# A helical minibinder for the arginine repressor

The target is the arginine repressor of Lachnospira eligens. Its site is a largely helical surface, with a nonpolar center bordered by loops and charged side chains.

Target sequence: MKTDRHKKILEVIDRYEVGTQEELAKILNDEGYNVTQATVSRDIRELNLSKVSVDGKRTRYATLTKDKPVASDKFLTVLKEGFVSMDMAQNILVIKTAPGMAMAVCAAIDALEWNEIVGSIAGDDTIMCAVRTVNDTLLVMNKIKKLIKNN

Starting binder, 67 residues: SREFKKRMLPELADMIMAMIRRMKEAAESGGGVDEEERQRALRVTKILISIYPEIKREVEEEEEANQ

Computed backbone of the complex, before any changes:
């Protein structure tokens, strides 16, 4: 079933460092799921998976959220509602929000519990995130872009 | 994580109250705020209000499981 396959995908990416769709498809097929790369690509989108940095040189698939509480979709909605733009100053990620929304958007980002972000502060329409490295700042920006673009 | 959720609850409560106060003050001053901005604030506030009891329940369930 689709639900069983999705649970298996989550187990596999937690257990193994899976860096490509081909690797994921191979592992699933070795487990007897009989999937194509097209099926795996769709599953990745539906599960909201993204590549994350392992050590700055390698990437692996992981969920964009660490927990799957009922509230995670609601926090994503808050992020989408309040987000205006972002840019970086080296390892400082600056996020502009709608007026009065910075604290709410910041809470949504904090709920993701991304290890790349050391900490953040929010004003009225601006969030400043301290990120571990410049490269991680680029990675965080890309992850936020993906969250904003997903339906 | 449990520690994050425990820390988030009081911050979330304060945030919800601040947003409600901000919207009330804007309404009493006779408007002038962009309607799209007002509607966005209302939608976000409603979402945060719905999140609070969910996070509170998760914290309480984890505390019971750890007894």
């Amino acid at each position: 079933m689709k639900t069983d396959r999705h649970k298996k995908i989550l187990e596999v990416i937690d257990r193994y460092e899976v860096g490509t769709q081909e690797e994921l498809a191979k592992i699933l097929n070795d487990e007897g799921y009989n999937v194509t790369q097209a099926t795996v690509s769709r599953d990745i989108r539906e599960l909201n998976l993204s590549k994350v940095s392992v050590d700055g040189k390698r990437t692996r698939y992981a969920t964009l959220t660490k927990d799957k509480p009922v509230a995670s979709d609601k926090f994503l909605t808050v992020l989408k509602e309040g987000f205006v733009s972002m840019d970086m100053a080296q390892n400082i990620l600056v996020i502009k929000t709608a007026p009065g929304m910075a604290m709410a958007v910041c809470a949504a980002i904090d709920a993701l519990e991304w290890n790349e972000i050391v900490g953040s502060i929010a004003g009225d329409d601006t969030i400043m995130c301290a990120v571990r490295t410049v490269n991680d700042t680029l990675l965080v920006m890309n992850k936020i872009k993906k969250l904003i673009k997903n339906n | 994580s449990r520690e994050f959720k425990k820390r988030m609850l009081p911050e979330l409560a304060d945030m919800i109250m601040a947003m409600i106060r901000r919207m009330k003050e804007a309404a009493e001053s006779g408007g002038g705020v962009d309607e799209e901005e007002r509607q966005r604030a209302l939608r976000v506030t409603k979402i945060l209000i719905s999140i609070y009891p969910e996070i509170k329940r998760e914290v309480e369930e984890e505390e019971e499981a750890n007894q």

Every structure and binding outcome here is computed, and none has been measured.

At the start, binder helix 1 lies along target Met101, Met103, Ala104 and Ala111, while helix 2 runs past target Lys74, Val78 and Glu81. Each variant is made from the running best, initially the starting binder, and compared with it. Residues belong to the binder unless identified as the target's.

## The inner faces of the two helices

Does changing Met8 to Ile and Met15 to Val confer improved recognition of the target?

Prediction: Yes, modelled recognition improves. Met8 rests against target Phe75 and Ala111, whereas Ile8 only grazes target Ala107 and Asp110. Val15 keeps methionine's contacts with target Met103 and Ala104. The shorter side chains may let helix 1 settle closer, since Ala18 now meets target Met103 and Glu11 meets target Ala107, albeit near the like charge of target Asp110. Both edits carry forward.

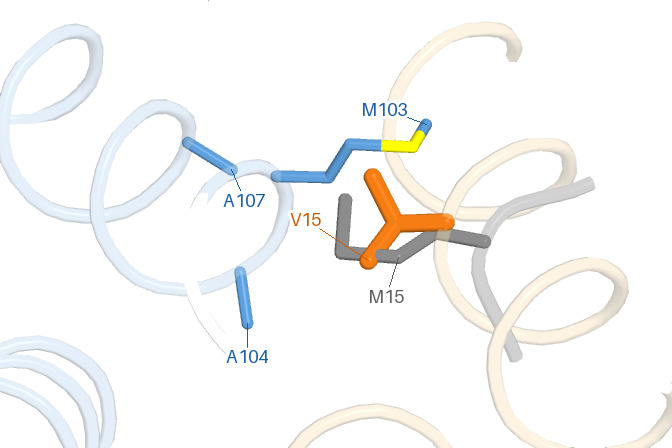
Met15 to Val beside target Met103, Ala104 and Ala107, with the old side chain gray, the new one orange and target residues blue. Here and below, any dashes link polar atoms that lie close in one sampled model; the text counts only contacts that most of the models share.

Will the target be bound less tightly after Arg2 to Tyr, Glu11 to Arg and Met19 to Arg?

Prediction: Yes, a looser hold is expected. Position 2 finds no lasting partner either way, and Arg11 leaves target Ala107 to skim Asp110. Arg19 keeps methionine's contact with target Met101 and hydrogen-bonds to the backbone of target Gly100, but placing a charge against a nonpolar patch may cost more than that bond returns.

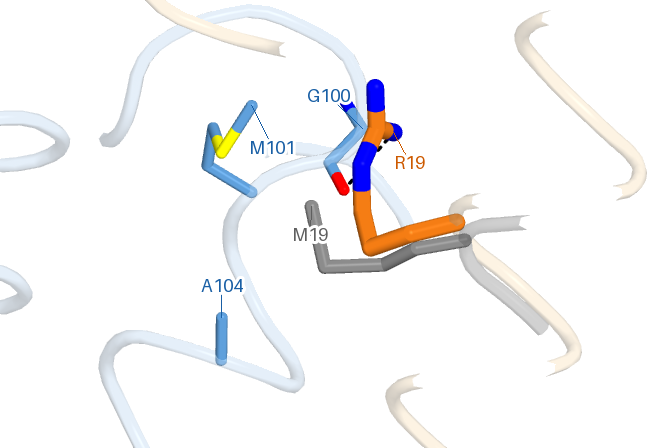
Met19 to Arg beside target Gly100, Met101 and Ala104.

What's the binding verdict on Phe4 to Tyr, Val15 to Phe and Arg40 to Asn?

Prediction: Unfavorable, with far weaker computed binding. The binder can no longer be placed reliably. Previously Phe4 lies on target Asp110, Ala111 and Glu113, and Arg40 hydrogen-bonds to the backbone of target Glu81. Asparagine may be too short for that bond, and a ring at 15 may crowd target Met103 and Ala104.

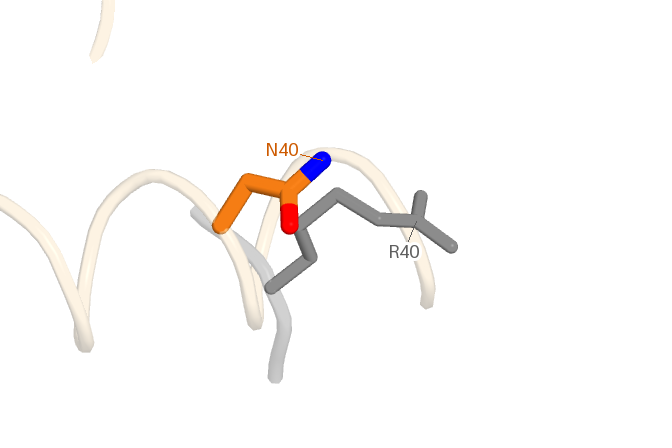
Arg40 to Asn, with the old binder overlaid on the new pose and no target residue near enough to draw.

Are Glu11 to Asn, Leu12 to Trp and Val44 to Leu worth making?

Prediction: Probably not; binding is predicted to fall steeply. No trustworthy complex emerges. In the running best, Glu11 touches target Ala107, Leu12 touches target Phe75, and Val44 nestles among target Val78, Glu81 and Met101. Enlarging both nonpolar residues may overfill the interface.

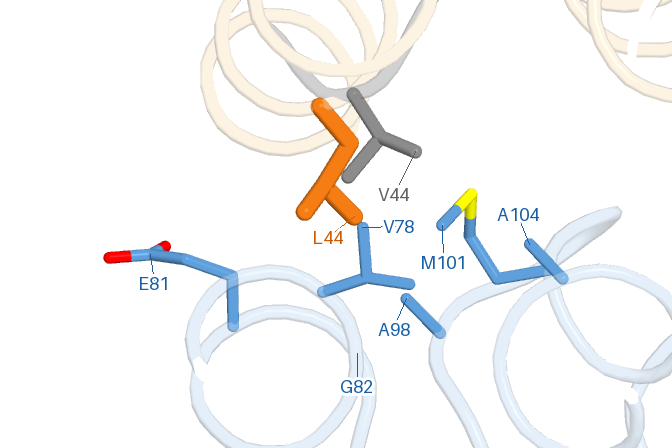
Val44 to Leu among target Val78, Glu81, Ala98 and Met101.

With Val15 to Ile and Ser50 to Ala, does the binder become less sticky toward the target?

Prediction: No, it is modelled as about equally sticky. Ile15 covers target Met103 and Ala104 as valine does, and Ala50 replaces a hydrogen bond to target Lys74 with simple packing. New salt bridges, from Arg7 to target Asp110 and Arg40 to target Glu81, may offset packing lost along helix 1. Neither edit is kept.

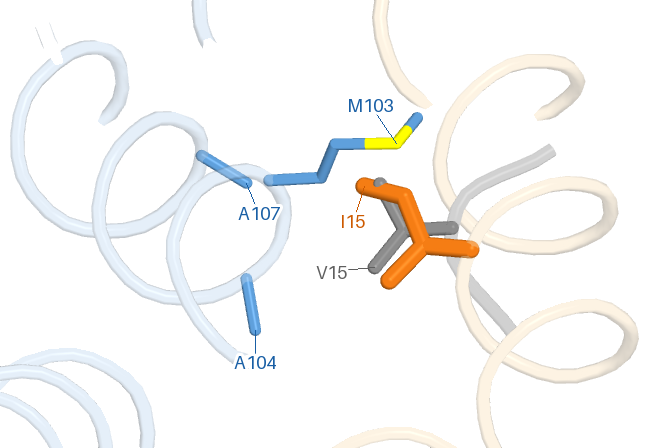
Val15 to Ile beside target Met103, Ala104 and Ala107.

Do Phe4 to Lys, Glu11 to Arg and Val15 to Ile improve recognition of the target?

Prediction: No, predicted recognition worsens. Arg11 turns a like-charge pairing with target Asp110 into a salt bridge, and Ile15 keeps valine's partners. However, Lys4 loses the ring's packing on target Asp110 and Ala111, and Ser1 loses its hydrogen bonds to target Glu113. Loosening this end of the binder plausibly outweighs the new bridge.

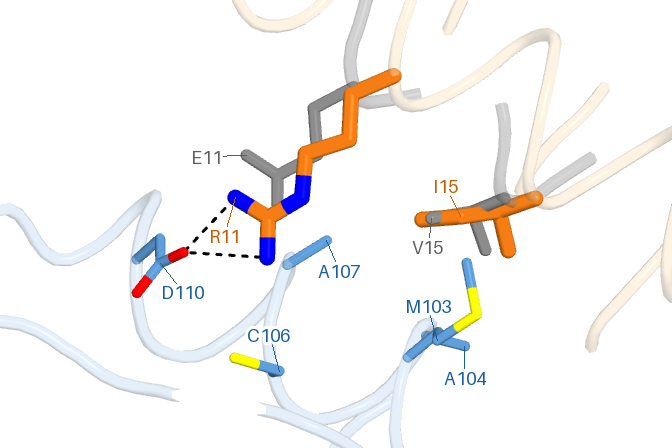
Glu11 to Arg and Val15 to Ile along target Met103, Ala104, Ala107 and Asp110.

## The nonpolar center and its flanks

Will the target be bound less tightly after Ile8 to Trp, Val44 to Ile and Ile47 to Val?

Prediction: Yes, much less tightly in the model. Trp8 goes beyond isoleucine's light touch, pressing on target Phe75, Ala107 and Ala111 and hydrogen-bonding to the backbone of target Ala107. Ile44 keeps the same partners, while Val47 loses target Thr77. Glu11 and Leu12 also lose packing, so the large ring may make its contacts at its neighbors' expense.

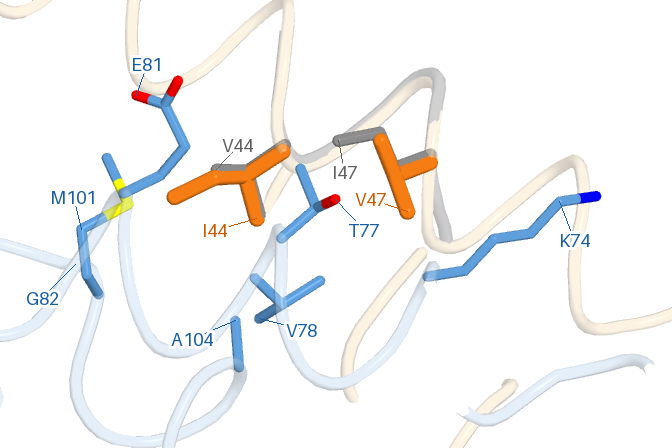
Val44 to Ile and Ile47 to Val against target Lys74, Thr77, Val78, Glu81 and Met101.

What's the binding verdict on Ser1 to Asn, Val15 to Met and Ile47 to Tyr?

Prediction: Unfavorable; much weaker binding is expected. The pose is too uncertain to read new contacts. The edits put at risk Ser1's hydrogen bonds to target Glu113, Val15's fit on target Met103 and Ala104, and Ile47's seat on target Lys74, Thr77 and Val78, where tyrosine may be too bulky.

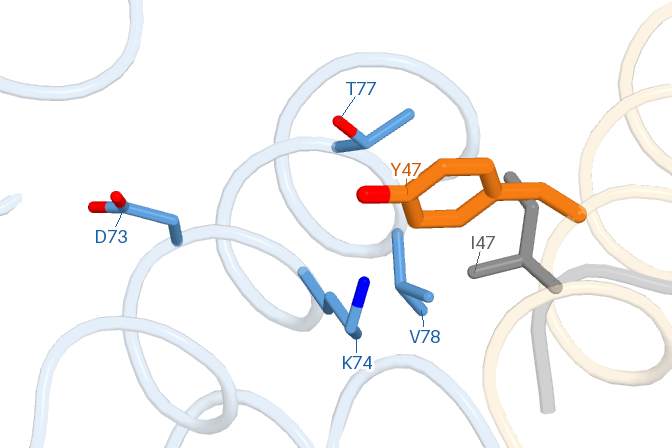
Ile47 to Tyr beside target Asp73, Lys74, Thr77 and Val78.

Consider Glu11 to Arg with Met19 to Arg. Is the pair worth it?

Prediction: Probably not; a large drop in binding is predicted. The original residues touch target Ala107 and Met101 respectively, but the variant has no dependable pose. The same pair also loses ground alongside Tyr2, and the contacts do not explain why the drop is larger here.

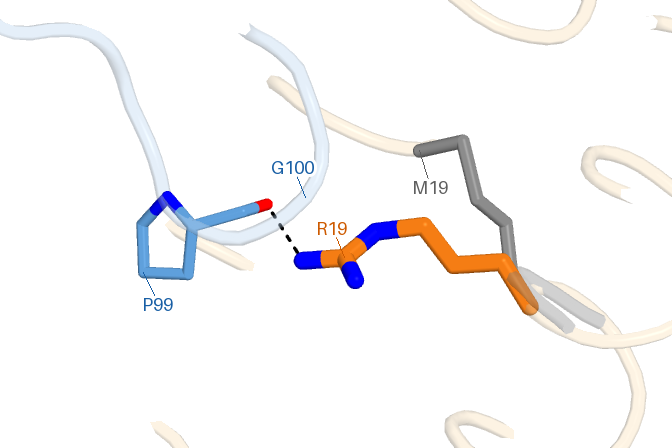
Met19 to Arg near target Pro99 and Gly100, with the old binder overlaid on the new pose.

With Ile8 to Phe, Glu11 to His and Val15 to Met, does the binder become less sticky?

Prediction: Yes, it is computed to be far less sticky. Phe8 gains packing on target Phe75 and Ala107, and Met15 adds target Ala107 to valine's contacts. His11 loses steady contact with the target, while Leu12 and Ala18 let go of target Phe75 and Met103. Extra bulk at 8 and 15 may prop helix 1 away.

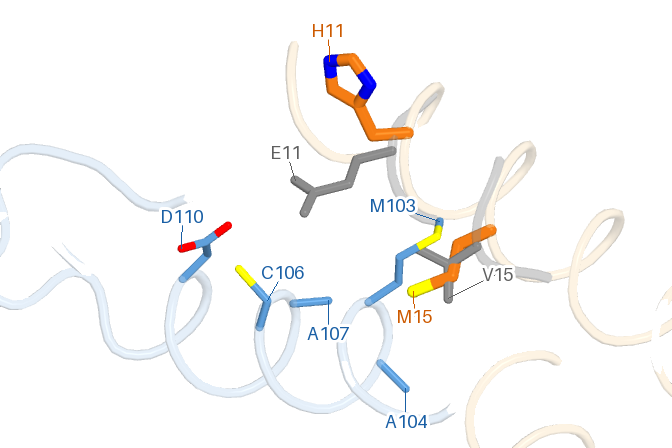
Val15 to Met and Glu11 to His along target Met103, Ala104, Ala107 and Asp110.

## The charged rim and the loop at target Gly100

Do Asp14 to His, Ile47 to Leu and Glu54 to Asp confer improved recognition?

Prediction: No; modelled recognition is essentially unaffected. Position 14 still only brushes target Met103, Leu47 occupies isoleucine's seat on target Lys74, Thr77 and Val78, and Asp54 preserves the salt bridge to target Lys74. Similar chemistry at 47 and 54 seems to do the same job. The running best stays.

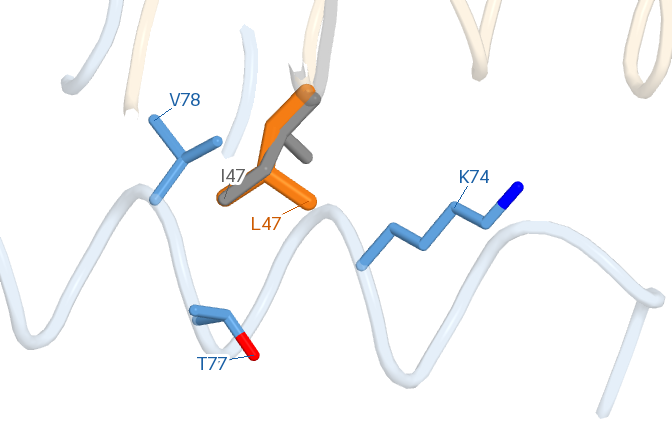
Ile47 to Leu against target Lys74, Thr77 and Val78.

Will the target be bound less tightly after Phe4 to Arg, Glu11 to Thr and Glu54 to Asp?

Prediction: Yes, weaker binding is expected. Arg4 hydrogen-bonds to target Asn115 and the backbone of target Glu113 but abandons target Asp110 and Ala111. Thr11 loses target Ala107. Asp54 leaves target Val70 and Lys74 for target Thr3, His6 and Lys7, suggesting a rearranged complex. Since Asp54 is tolerated in the previous variant, losing Phe4 is a likelier cause.

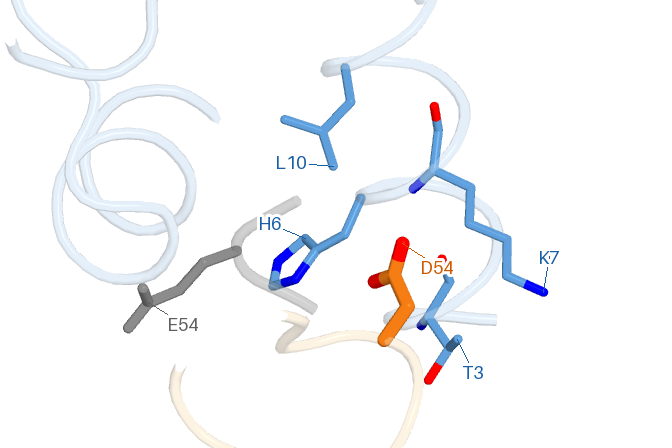
Glu54 to Asp near target Thr3, His6 and Lys7, with the old binder overlaid on the new pose.

What's the binding verdict on Val15 to Ile and Met19 to Arg?

Prediction: Unfavorable, with far weaker modelled binding. Ile15 retains target Met103 and Ala104, but Arg19 trades packing on target Met101 for a hydrogen bond to the backbone of target Gly100. Glu11 and Leu12 lose their packing too. Ile15 appears harmless when paired with Ala50, so suspicion falls on Arg19.

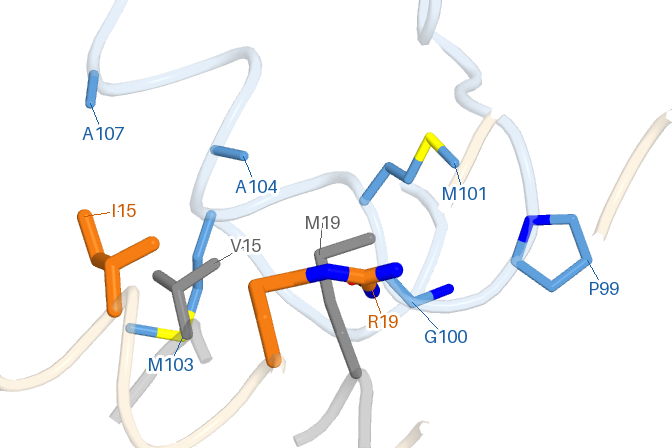
Val15 to Ile and Met19 to Arg near target Gly100, Met101, Met103 and Ala104.

Are Glu11 to Arg, Val15 to Ile and Glu58 to Ala worth making?

Prediction: Probably, yes. A gain in binding is predicted. Arg11 only grazes target Met103, but the edit removes a negative charge beside target Asp110. Ile15 keeps valine's partners, and Ala58 rests on target Val70 instead of hydrogen-bonding to its backbone. Less repulsion and a small nonpolar contact may both help. Arg11 and Ile15 fare worse with Lys4, so keeping Phe4, adding Ala58, or both seem to matter. This variant becomes the running best.

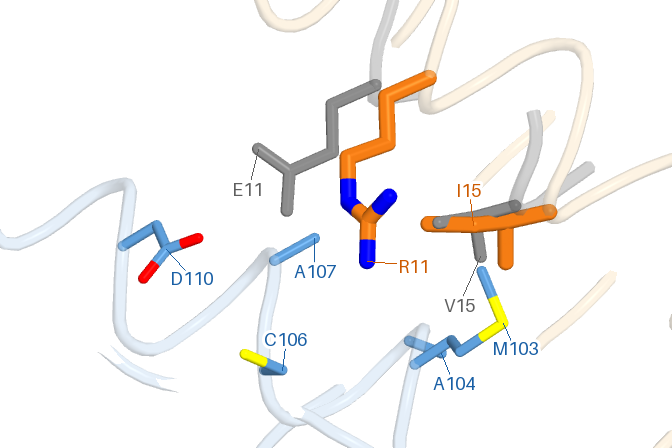
Glu11 to Arg and Val15 to Ile beside target Met103, Ala104, Ala107 and Asp110.

With Met19 to Arg and Ser50 to Ala, does the binder become less sticky?

Prediction: Yes, it is modelled as less sticky. Arg19 again exchanges target Met101 for the backbone of target Gly100. Ala50 touches target Thr65 and Lys74 without serine's hydrogen bond, while Val44 and Ile51 lose target Val78 and Ala71 respectively. As Ala50 is tolerated earlier, arginine is the more plausible problem.

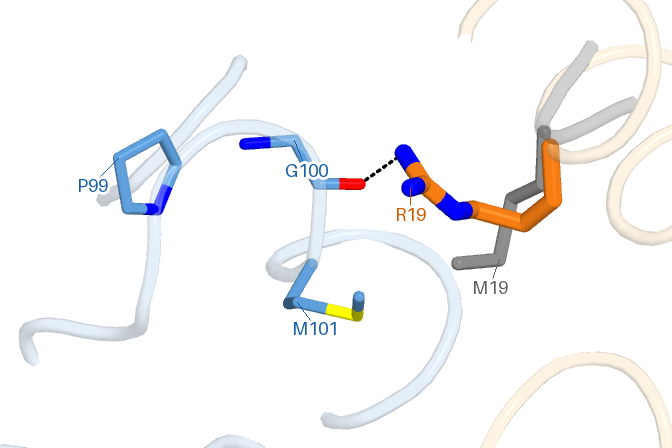
Met19 to Arg near target Pro99, Gly100 and Met101, with the old binder overlaid on the new pose.

## Helix 2 along target Glu81 and Lys74

Do Lys5 to Val, Ala41 to Phe and Arg43 to Lys improve recognition of the target?

Prediction: Yes, predicted recognition improves slightly. Ala41 scarcely reaches target Met101, whereas Phe41 covers target Gly100 and Met101, plausibly filling spare room with nonpolar surface. Lys43 keeps the salt bridge to target Glu81 and adds packing there. Against this, position 5 eases off target Val70, Arg40 loses its bond to the backbone of target Glu81, and Ile55 leaves target Phe75. All three edits carry forward.

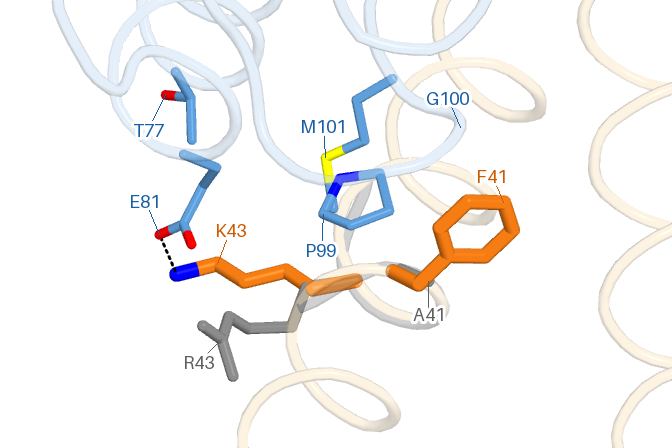
Ala41 to Phe and Arg43 to Lys near target Glu81, Gly100 and Met101.

Will the target be bound less tightly after Ile15 to Val, Arg40 to Gln and Ile51 to Trp?

Prediction: Yes, far weaker binding is computed. No reliable arrangement is found. Val15 serves in an earlier running best, making the other edits likelier causes. Gln40 removes a long, positive side chain from beside target Glu81 and Met101, and Trp51 may not fit isoleucine's space among target Ala71, Lys74 and Phe75.

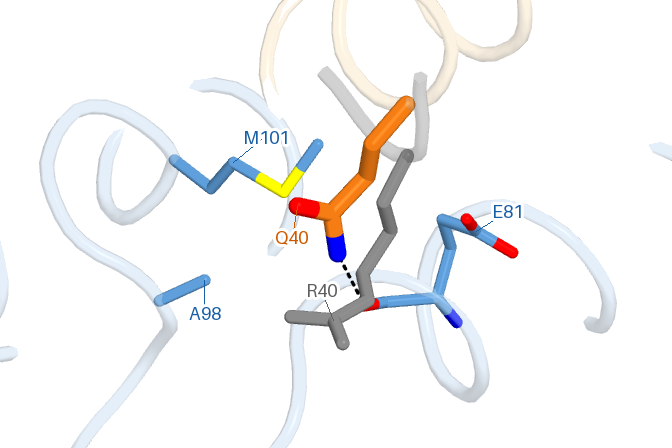
Arg40 to Gln beside target Glu81, Ala98 and Met101.

What's the binding verdict on Lys43 to Arg and Glu54 to Asp?

Prediction: Indifferent; no real change is expected. Arg43 and Asp54 preserve the salt bridges to target Glu81 and Lys74, though both shed some packing and Ser50 loses its hydrogen bond. Charge seems to matter more here than exact shape. Neither edit is kept.

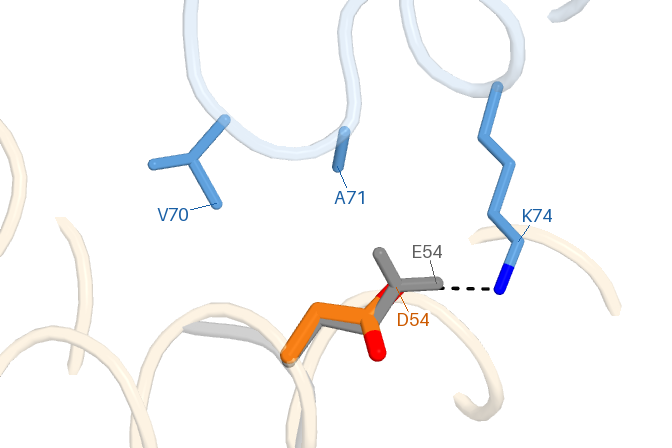
Glu54 to Asp near target Val70, Ala71 and Lys74, with the old binder overlaid on the new pose.

Consider Ile15 to Met, Arg22 to Tyr and Ile47 to Trp. Are they worth it?

Prediction: Probably not; binding is predicted to fall sharply. The binder's placement becomes uncertain. Tyrosine cannot reproduce Arg22's salt bridge with target Asp124, Met15 may crowd target Met103 and Ala104, and Trp47 may overflow the seat on target Lys74, Thr77 and Val78. Any of them could be responsible.

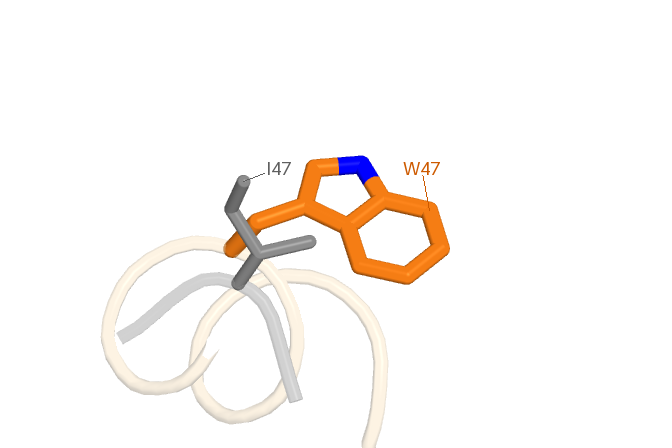
Ile47 to Trp, with the old binder overlaid on the new pose and no target residue near enough to draw.

## The whole interface

The best design overall is the variant that adds Val5, Phe41 and Lys43 to the inherited Ile8, Arg11, Ile15 and Ala58. It is predicted to bind far better than the start, through a confidently modelled interface in which Arg11 forms a salt bridge with target Asp110.

Final sequence: SREFVKRILPRLADIIMAMIRRMKEAAESGGGVDEEERQRFLKVTKILISIYPEIKRAVEEEEEANQ

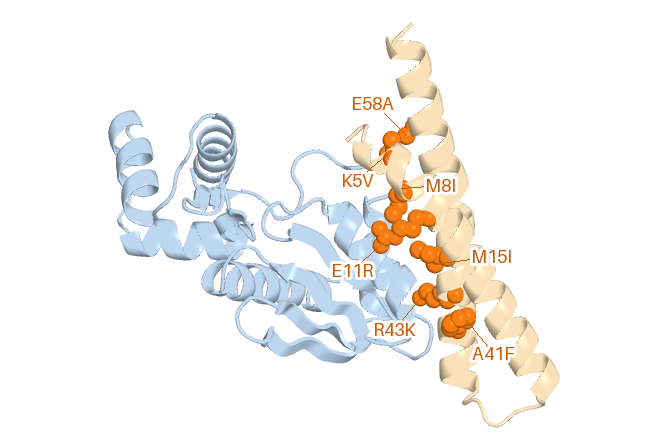
The final complex, with the target pale blue, the binder pale orange and side chains that differ from the start as orange spheres.

The predictions favor compact, branched nonpolar side chains at the center: Ile or Val at 15 against target Met103 and Ala104, Val44 and Ile or Leu at 47 around target Val78, and Ile51 by target Phe75. Rings suit the edges, with Phe4 over target Ala111 and possibly Phe41 over target Gly100 and Met101.

Around that center, they favor complementary charges: Arg11 for target Asp110, Arg22 for target Asp124, Lys or Arg at 43 for target Glu81, and an acid at 54 for target Lys74. Ser1 adds hydrogen bonds to target Glu113, and Ala58 offers a small nonpolar face to target Val70.

They disfavor variants with arginine at 19, a charged replacement for Phe4, a shorter neutral residue at 40, methionine at 15, or aromatic bulk at 8, 12, 15, 47 or 51. Because the edits always come in groups, each preference is an inference, best supported where it recurs, as with Arg19.